Designing a minibinder against a Paraburkholderia oxidoreductase

The surface this binder covers is a largely hydrophobic stretch of an SDR family oxidoreductase from Paraburkholderia: an exposed strand edge with helices on either side. The 71-residue minibinder lays its first strand along that edge and packs its helices beside it. All structures and binding effects here, however plausible, are computed rather than measured.

Target: MAGELKGKVAVVTGAASGIGLASTEALLAAGARVVLVDRDDAALTAICRQHGDAAIPLVVDLLDPTACSTVVPRVLEIAGQIDILHANAGTYVGGDLVDADTAAIDRMLNLNVNVVMKNIHDVLPHMIARRTGDIIVTSSLA

Starting binder: MRIFLVEASPENSPEVMKQVVRRIAEESSDDHVSIYAKSEETLEALKRLAERLAEENPELEGFPLIVVVSS

Folding the sequences together gives this model.
Amino acid sequence: MAGELKGKVAVVTGAASGIGLASTEALLAAGARVVLVDRDDAALTAICRQHGDAAIPLVVDLLDPTACSTVVPRVLEIAGQIDILHANAGTYVGGDLVDADTAAIDRMLNLNVNVVMKNIHDVLPHMIARRTGDIIVTSSLA
Amino acid sequence: MRIFLVEASPENSPEVMKQVVRRIAEESSDDHVSIYAKSEETLEALKRLAERLAEENPELEGFPLIVVVSS
């Protein structure tokens, strides 16, 4: 596993905790450069200091549609390529679901699906042109 | 190009993601990989995602690729 992904660039959304952080750590351990996308600036800063130059923070609120569409272009500007996309952030809906009404729950679920689809939609032209790429989608339906 | 749909919990995610990364590190010229899900609901969600990806990306006709990594 060590070094097997050297020279690869991965993007992980929702990277500051949970499954996204686990993905980031596995990718870094395999030698990839990882762009960590999350809204939590302090958490990303801490993680990236721990992992050095291979871990690159990108602070974005993915629930803002304008900001969401900037992710792929900004990673391409930073790293020049995207070999692996882990579209994780769009499947997590925060703890306010306990207090939300049915319409609010429906809206949050639709936003999460749209974020995953937007990230995939934006990266596909790049991966298709290069005839290479791997996409990881986290399932919240289990 | 491969699409991995990962079913994981926060508790088992370090081991699941190691498996996914190992599979990514394997070279493959196969642009089509069938997906297998542990539950009927997850399988139906994966099928709907694959159909939407195929509709929105005609260049992928015939191979929206989804791989499930079991924990």
């Amino acid at each position: 596993m060590a070094g097997e992904l050297k020279g690869k660039v991965a993007v992980v959304t929702g990277a500051a905790s949970g499954i996204g952080l686990a993905s980031t750590e596995a990718l870094l351990a395999a030698g990839a450069r990882v762009v960590l996308v999350d809204r939590d600036d302090a958490a990303l800063t801490a993680i990236c200091r721990q992992h050095g130059d291979a871990a690159i923070p990108l602070v974005v609120d993915l629930l803002d549609p304008t900001a969401c569409s900037t992710v792929v272009p900004r990673v391409l500007e930073i790293a020049g390529q995207i070999d692996i996309l882990h579209a994780n952030a769009g499947t997590y809906v925060g703890g306010d679901l306990v207090d939300a009404d049915t319409a609010a729950i429906d809206r949050m679920l639709n936003l999460n699906v749209n974020v995953v689809m937007k990230n995939i939609h934006d990266v596909l032209p790049h991966m298709i042109a290069r005839r290479t790429g791997d996409i990881i989608v986290t399932s919240s339906l289990a | 190009m491969r699409i991995f749909l990962v079913e994981a919990s926060p508790e088992n995610s370090p081991e699941v993601m190691k498996q996914v990364v190992r599979r990514i590190a394997e070279e493959s010229s196969d642009d089509h990989v069938s997906i297998y899900a542990k539950s009927e609901e997850t399988l139906e969600a994966l099928k709907r995602l694959a159909e939407r990806l195929a509709e929105e990306n005609p260049e992928l006709e015939g191979f929206p690729l989804i791989v499930v990594v079991s924990s």

Each round makes substitutions in the running best binder and is compared with it.

Problem: Binder Ser13, in the first helix, rests on target Ile19, Lys18 on target Met1, and loop residue Leu60 on target Leu124 and Ile128. Does binding get better or worse with p.Ser13Ala/p.Lys18Glu/p.Leu60Phe?

Solution: Most likely neither, so the starting design stays. Ala13 keeps the same partner, Glu18 only grazes target Ala26, and Phe60 retains just target Ile128.

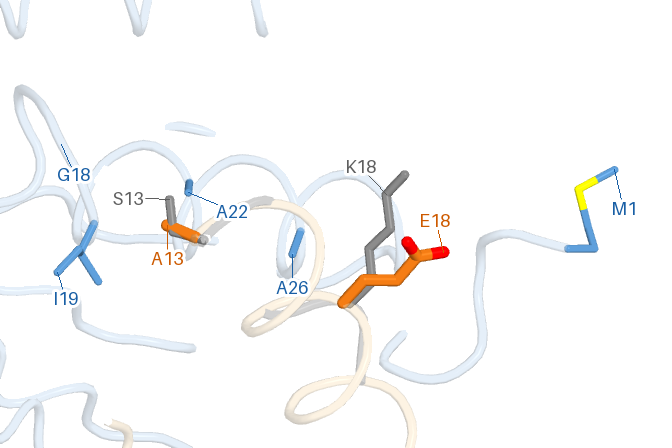
Substitutions p.Ser13Ala/p.Lys18Glu near target Ile19, Ala22 and Ala26, with old side chains gray, new ones orange and target residues blue. Each close-up shows one of several predicted models, with close polar atoms joined by dashes; the text follows the consensus of the predictions, so the two can differ.

Problem: Binder Leu60 lies against target Leu124 and Ile128. True or false: p.Leu60Phe alone strengthens binding.

Solution: False; predicted binding is essentially unchanged. The ring touches only target Ile128, so its extra bulk seems to buy nothing.

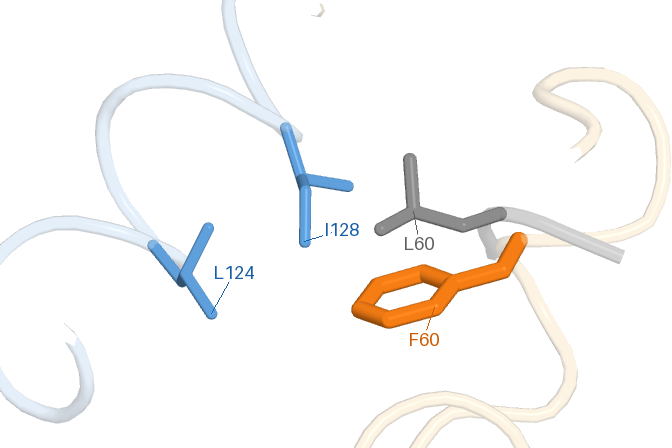
Substitution p.Leu60Phe beside target Leu124 and Ile128.

Problem: The binder's terminal Met1 contacts target Leu124, Met127 and Gly133. What consequence does p.Met1Leu have?

Solution: Hardly any is predicted. Leucine trades target Met127 for Ile135, apparently an even exchange of hydrophobic contacts.

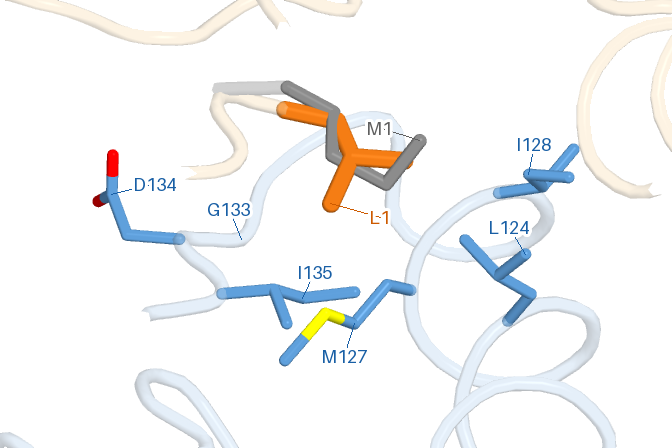
Substitution p.Met1Leu near target Leu124, Met127, Gly133 and Ile135.

Problem: Binder Ser13 sits against target Ile19. Is the p.Ser13Ala variant a stronger binder?

Solution: Yes, it is predicted to be stronger and becomes the running best. Ala13 still touches target Ile19, but alanine favors helices and probably suits a nonpolar neighbor better than serine does. Its companions in the first round may have masked this benefit.

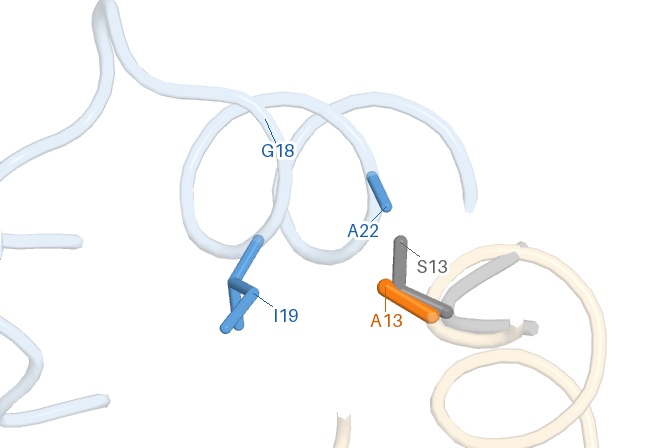
Substitution p.Ser13Ala near target Gly18, Ile19 and Ala22.

Problem: Binder Ile3, on the first strand, now just brushes target Ile135, while loop residue Asn57 touches target Leu124. Does p.Ile3Leu/p.Asn57Phe help or harm binding?

Solution: It is predicted to help, and both are carried forward. Leu3 settles against target Ile135, and Phe57 spreads across target Met117, Ile120, His121 and Leu124. Covering that mostly greasy helix face with a ring is an appealing explanation, though either substitution could be responsible.

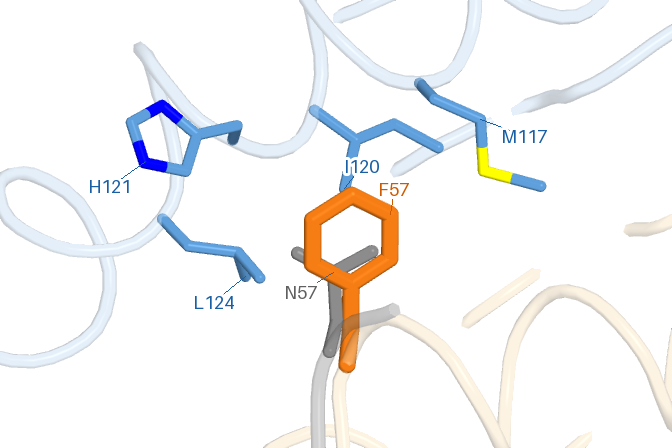
Substitution p.Asn57Phe against target Met117, Ile120, His121 and Leu124.

Problem: Binder Leu3 contacts target Ile135, Glu27 forms a salt bridge with target Lys8, and Phe63 skims target Ile128. Does binding get better or worse with p.Leu3Gln/p.Glu27Lys/p.Phe63Asn?

Solution: Much worse, most likely, and the variant cannot be placed reliably on the target. Hydrophobic side chains turn polar and a positive charge replaces a lysine's partner; any of these could hurt.

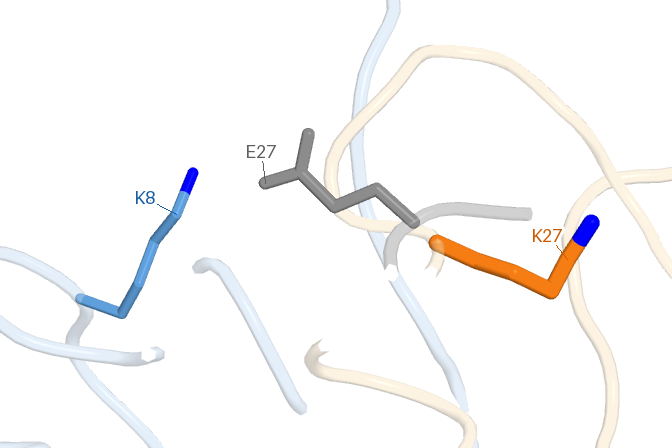
Substitution p.Glu27Lys near target Lys8.

Problem: Binder Lys18 now makes only glancing contact with target Ala26. True or false: p.Lys18Arg strengthens binding.

Solution: False; modelled binding stays about level. Arginine keeps the charge and the same faint contact, suggesting a peripheral position.

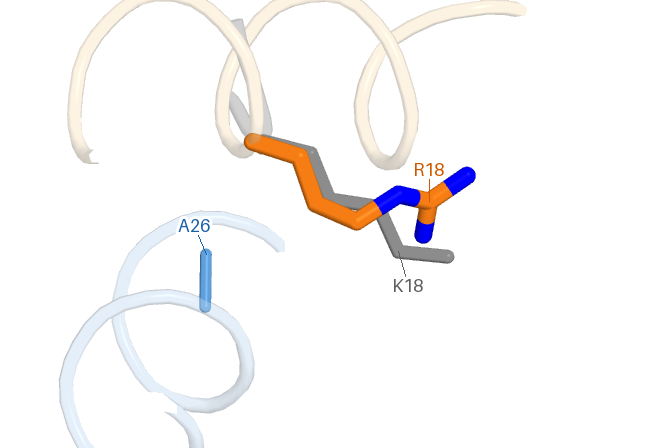
Substitution p.Lys18Arg near target Ala26.

Problem: Binder Val6 makes backbone hydrogen bonds with target Val137 and Ser139 and leans on target Thr138. What consequence does p.Val6Tyr have?

Solution: Predicted binding becomes weaker. Tyr6 finds no lasting contact and the binder shifts: its Arg2 loses a backbone bond to target Gly133, while its Ile66 gains one to target Val137. Tyrosine is probably too bulky for the original strand pairing.

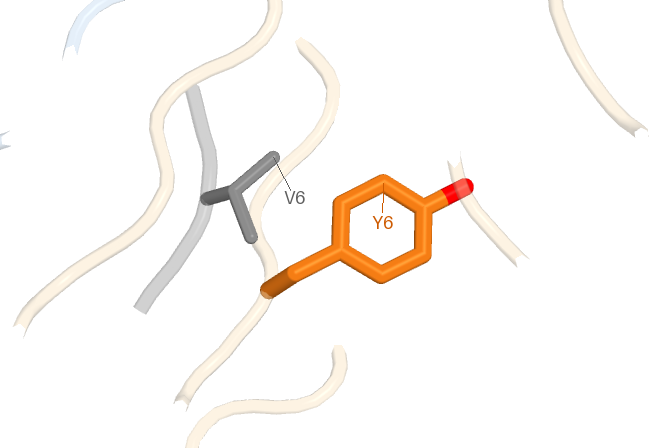
Substitution p.Val6Tyr, with the old binder laid onto the new pose and no target residue close enough to draw.

Problem: Binder Val6 pairs with the target strand, Phe57 covers the helix face around target Ile120, and Glu59 touches target Ile128. Is p.Val6Ala/p.Phe57Ser/p.Glu59Lys a stronger binder?

Solution: No, it is predicted to be far weaker, with no trustworthy bound arrangement. Losing the ring and trimming the valine both remove hydrophobic surface, but their effects cannot be separated from the charge reversal.

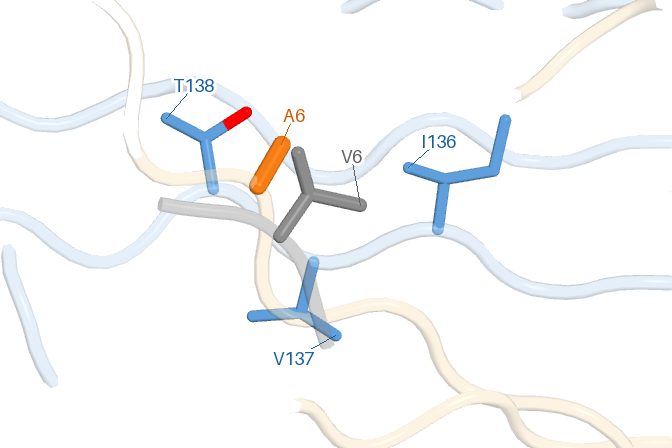
Substitution p.Val6Ala beside target Ile136, Val137 and Thr138.

Problem: Binder Arg2 forms a salt bridge with target Asp134 and backbone bonds with target Gly133 and Ile135. Does p.Arg2His help or harm binding?

Solution: Neither, really, in the prediction, and arginine stays. His2 gives up the salt bridge and the bond to target Gly133 but hydrogen-bonds to target Asp134, which may compensate.

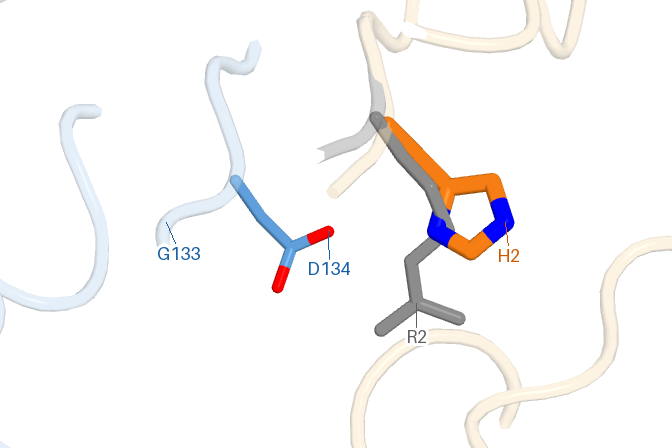
Substitution p.Arg2His beside target Gly133 and Asp134.

Problem: Binder Leu3 rests on target Ile135, and Ala25, in the first helix, on target Glu4 and Leu5. Does binding get better or worse with p.Leu3Ala/p.Ala25Ser?

Solution: Far worse, most likely, and no dependable complex emerges. Alanine may leave a gap beside target Ile135, though serine could also unsettle the binder's helix.

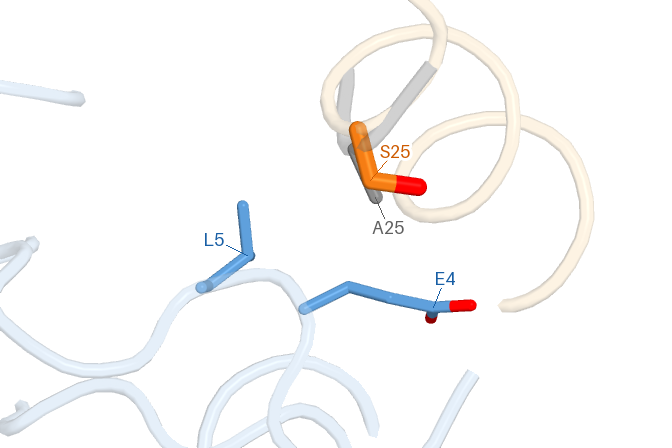
Substitution p.Ala25Ser near target Glu4 and Leu5.

Problem: Binder Leu5, within the first strand, presses on target Val137. True or false: p.Leu5Thr strengthens binding.

Solution: False; predicted binding gets much weaker, and the binder's placement becomes uncertain. Threonine suits strands, so its shorter, more polar side chain is the likelier trouble.

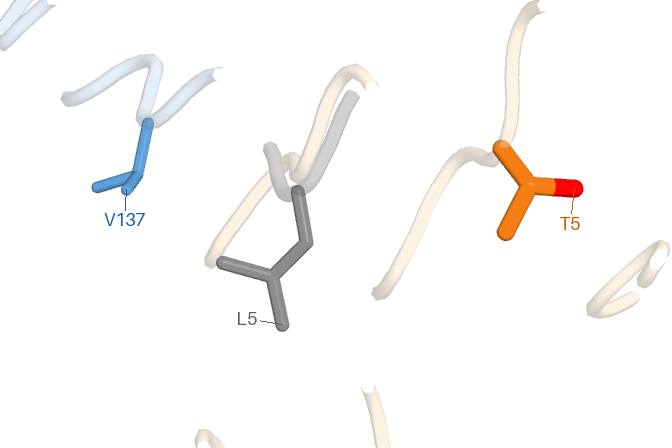
Substitution p.Leu5Thr beside target Val137, with the variant laid onto the earlier design's pose.

Problem: Binder Leu3 touches target Ile135, Val6 target Thr138, and Leu60 target Leu124. What consequence does p.Leu3Phe/p.Val6Thr/p.Leu60Phe have?

Solution: Predicted binding becomes far weaker. Phe3 still meets target Ile135, Thr6 keeps its backbone bonds but loses target Thr138, and Phe60 moves to target Ile128. Binder Phe57 also loses target Ile120. Since p.Leu60Phe was neutral earlier, suspicion falls on the strand substitutions.

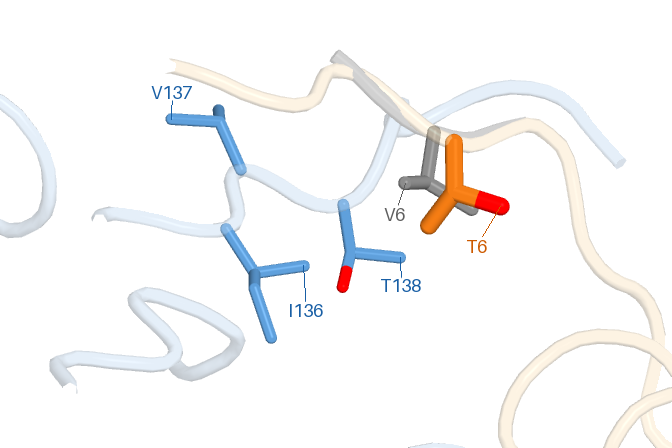
Substitution p.Val6Thr beside target Ile136, Val137 and Thr138.

Problem: Binder Leu46, in the second helix, has no persistent target contact, Glu59 touches target Ile128, and Phe63 grazes it. Is p.Leu46Lys/p.Glu59Val/p.Phe63Trp a stronger binder?

Solution: Yes, stronger by prediction, and all three join the running best. Lys46 hydrogen-bonds to target Ser139, Val59 covers target Leu124 and Ile128, and Trp63 reaches target Leu124 and Ile135. Fuller hydrophobic coverage and the new polar bonds may both contribute.

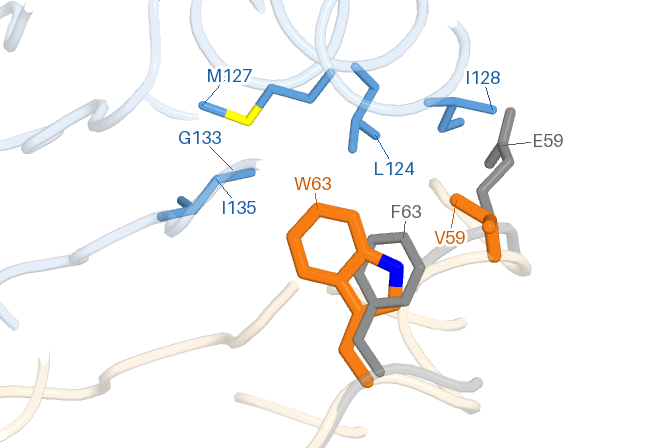
Substitutions p.Glu59Val/p.Phe63Trp near target Leu124, Ile128 and Ile135.

Problem: Binder Leu5 still lies on target Val137. Does p.Leu5Gly help or harm binding?

Solution: It is predicted to do great harm, leaving no convincing binding position. Glycine removes the side chain and loosens the backbone. Together with the threonine result, this suggests that leucine's hydrophobic packing matters.

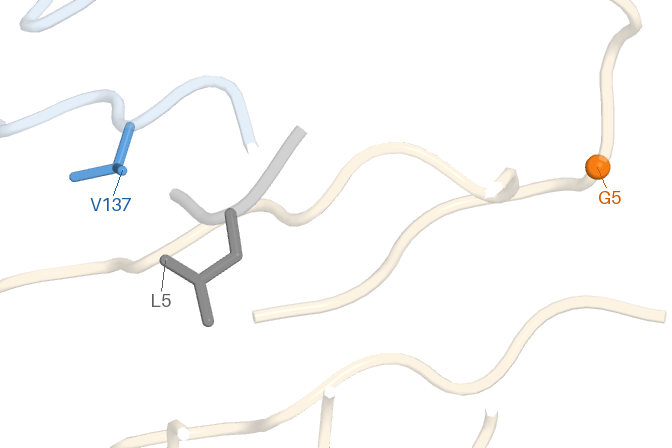
Substitution p.Leu5Gly beside target Val137, with the variant laid onto the earlier design's pose.

Problem: Binder Leu5 contacts target Val137, while Val6 touches target Ile136 and pairs with the target backbone. Does binding get better or worse with p.Leu5Phe/p.Val6Ala?

Solution: Much worse, most likely. Neither new residue holds a stable target contact. Fit seems to matter beyond hydrophobicity, although the ring cannot be blamed alone.

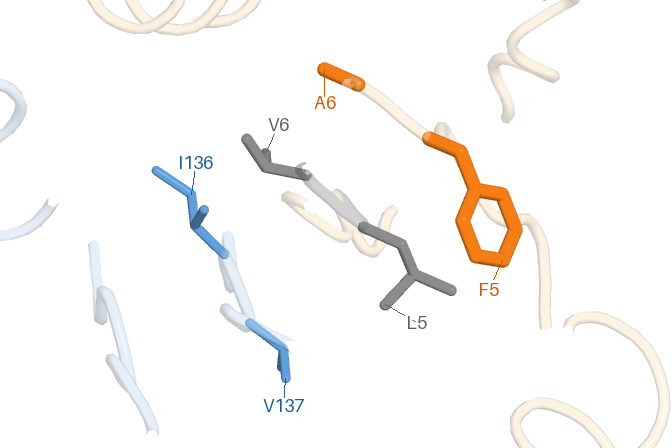
Substitutions p.Leu5Phe/p.Val6Ala near target Ile136 and Val137.

Problem: Binder Phe4 lies on target Asp134 and Ile136, with backbone bonds to target Ile135 and Val137. True or false: p.Phe4His strengthens binding.

Solution: True, predicted binding improves greatly, and the substitution is kept. His4 preserves those contacts and adds a hydrogen bond to target Asp134. Histidine probably succeeds by remaining a flat ring while giving the carboxylate a polar partner.

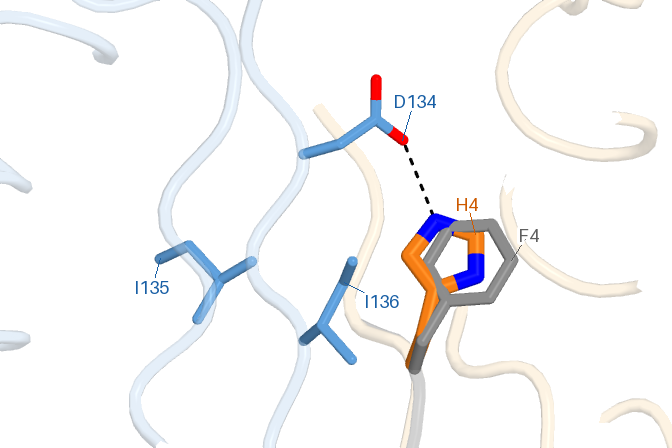
Substitution p.Phe4His beside target Asp134, Ile135 and Ile136.

That design is the overall best, predicted to bind far better than the start through a confidently modelled interface. It carries p.Ile3Leu/p.Phe4His/p.Ser13Ala/p.Leu46Lys/p.Asn57Phe/p.Glu59Val/p.Phe63Trp.

Final binder: MRLHLVEASPENAPEVMKQVVRRIAEESSDDHVSIYAKSEETLEAKKRLAERLAEEFPVLEGWPLIVVVSS

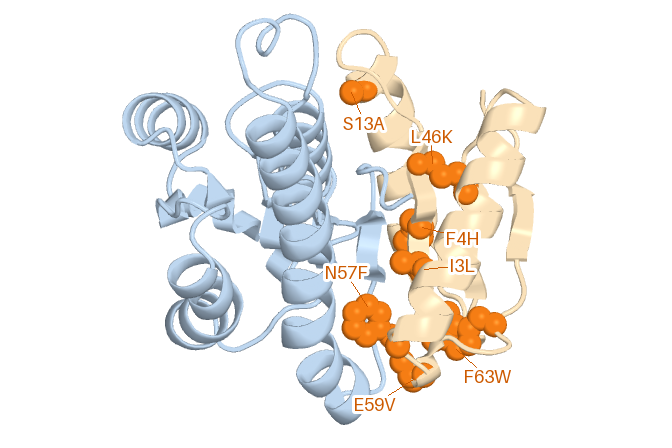
The final complex, with the target pale blue, the binder pale orange and side chains that differ from the start as orange spheres.

The predictions favor a binder whose first strand pairs with target Gly133 through Val137. Along it, they favor medium aliphatic side chains at binder positions 3, 5 and 6, histidine at 4 for target Asp134, and arginine or histidine at 2.

Beside the strand, they favor alanine at binder position 13 against target Ile19, while binder Met17, Val21 and Ile24 supply hydrophobic packing that was never varied. Binder Phe57 and Val59 cover the target helix from Met117 to Ile128, although each arrived with other substitutions. The case for binder Lys46 and Trp63 is less certain, as their contacts are not evident in the final complex.

Binder positions 1, 18 and 60 appear to tolerate conservative changes. The predictions argue against shrinking binder Leu5 or making it polar, against a bulky ring at position 6 and, more tentatively, against departing from a leucine-sized aliphatic residue at position 3.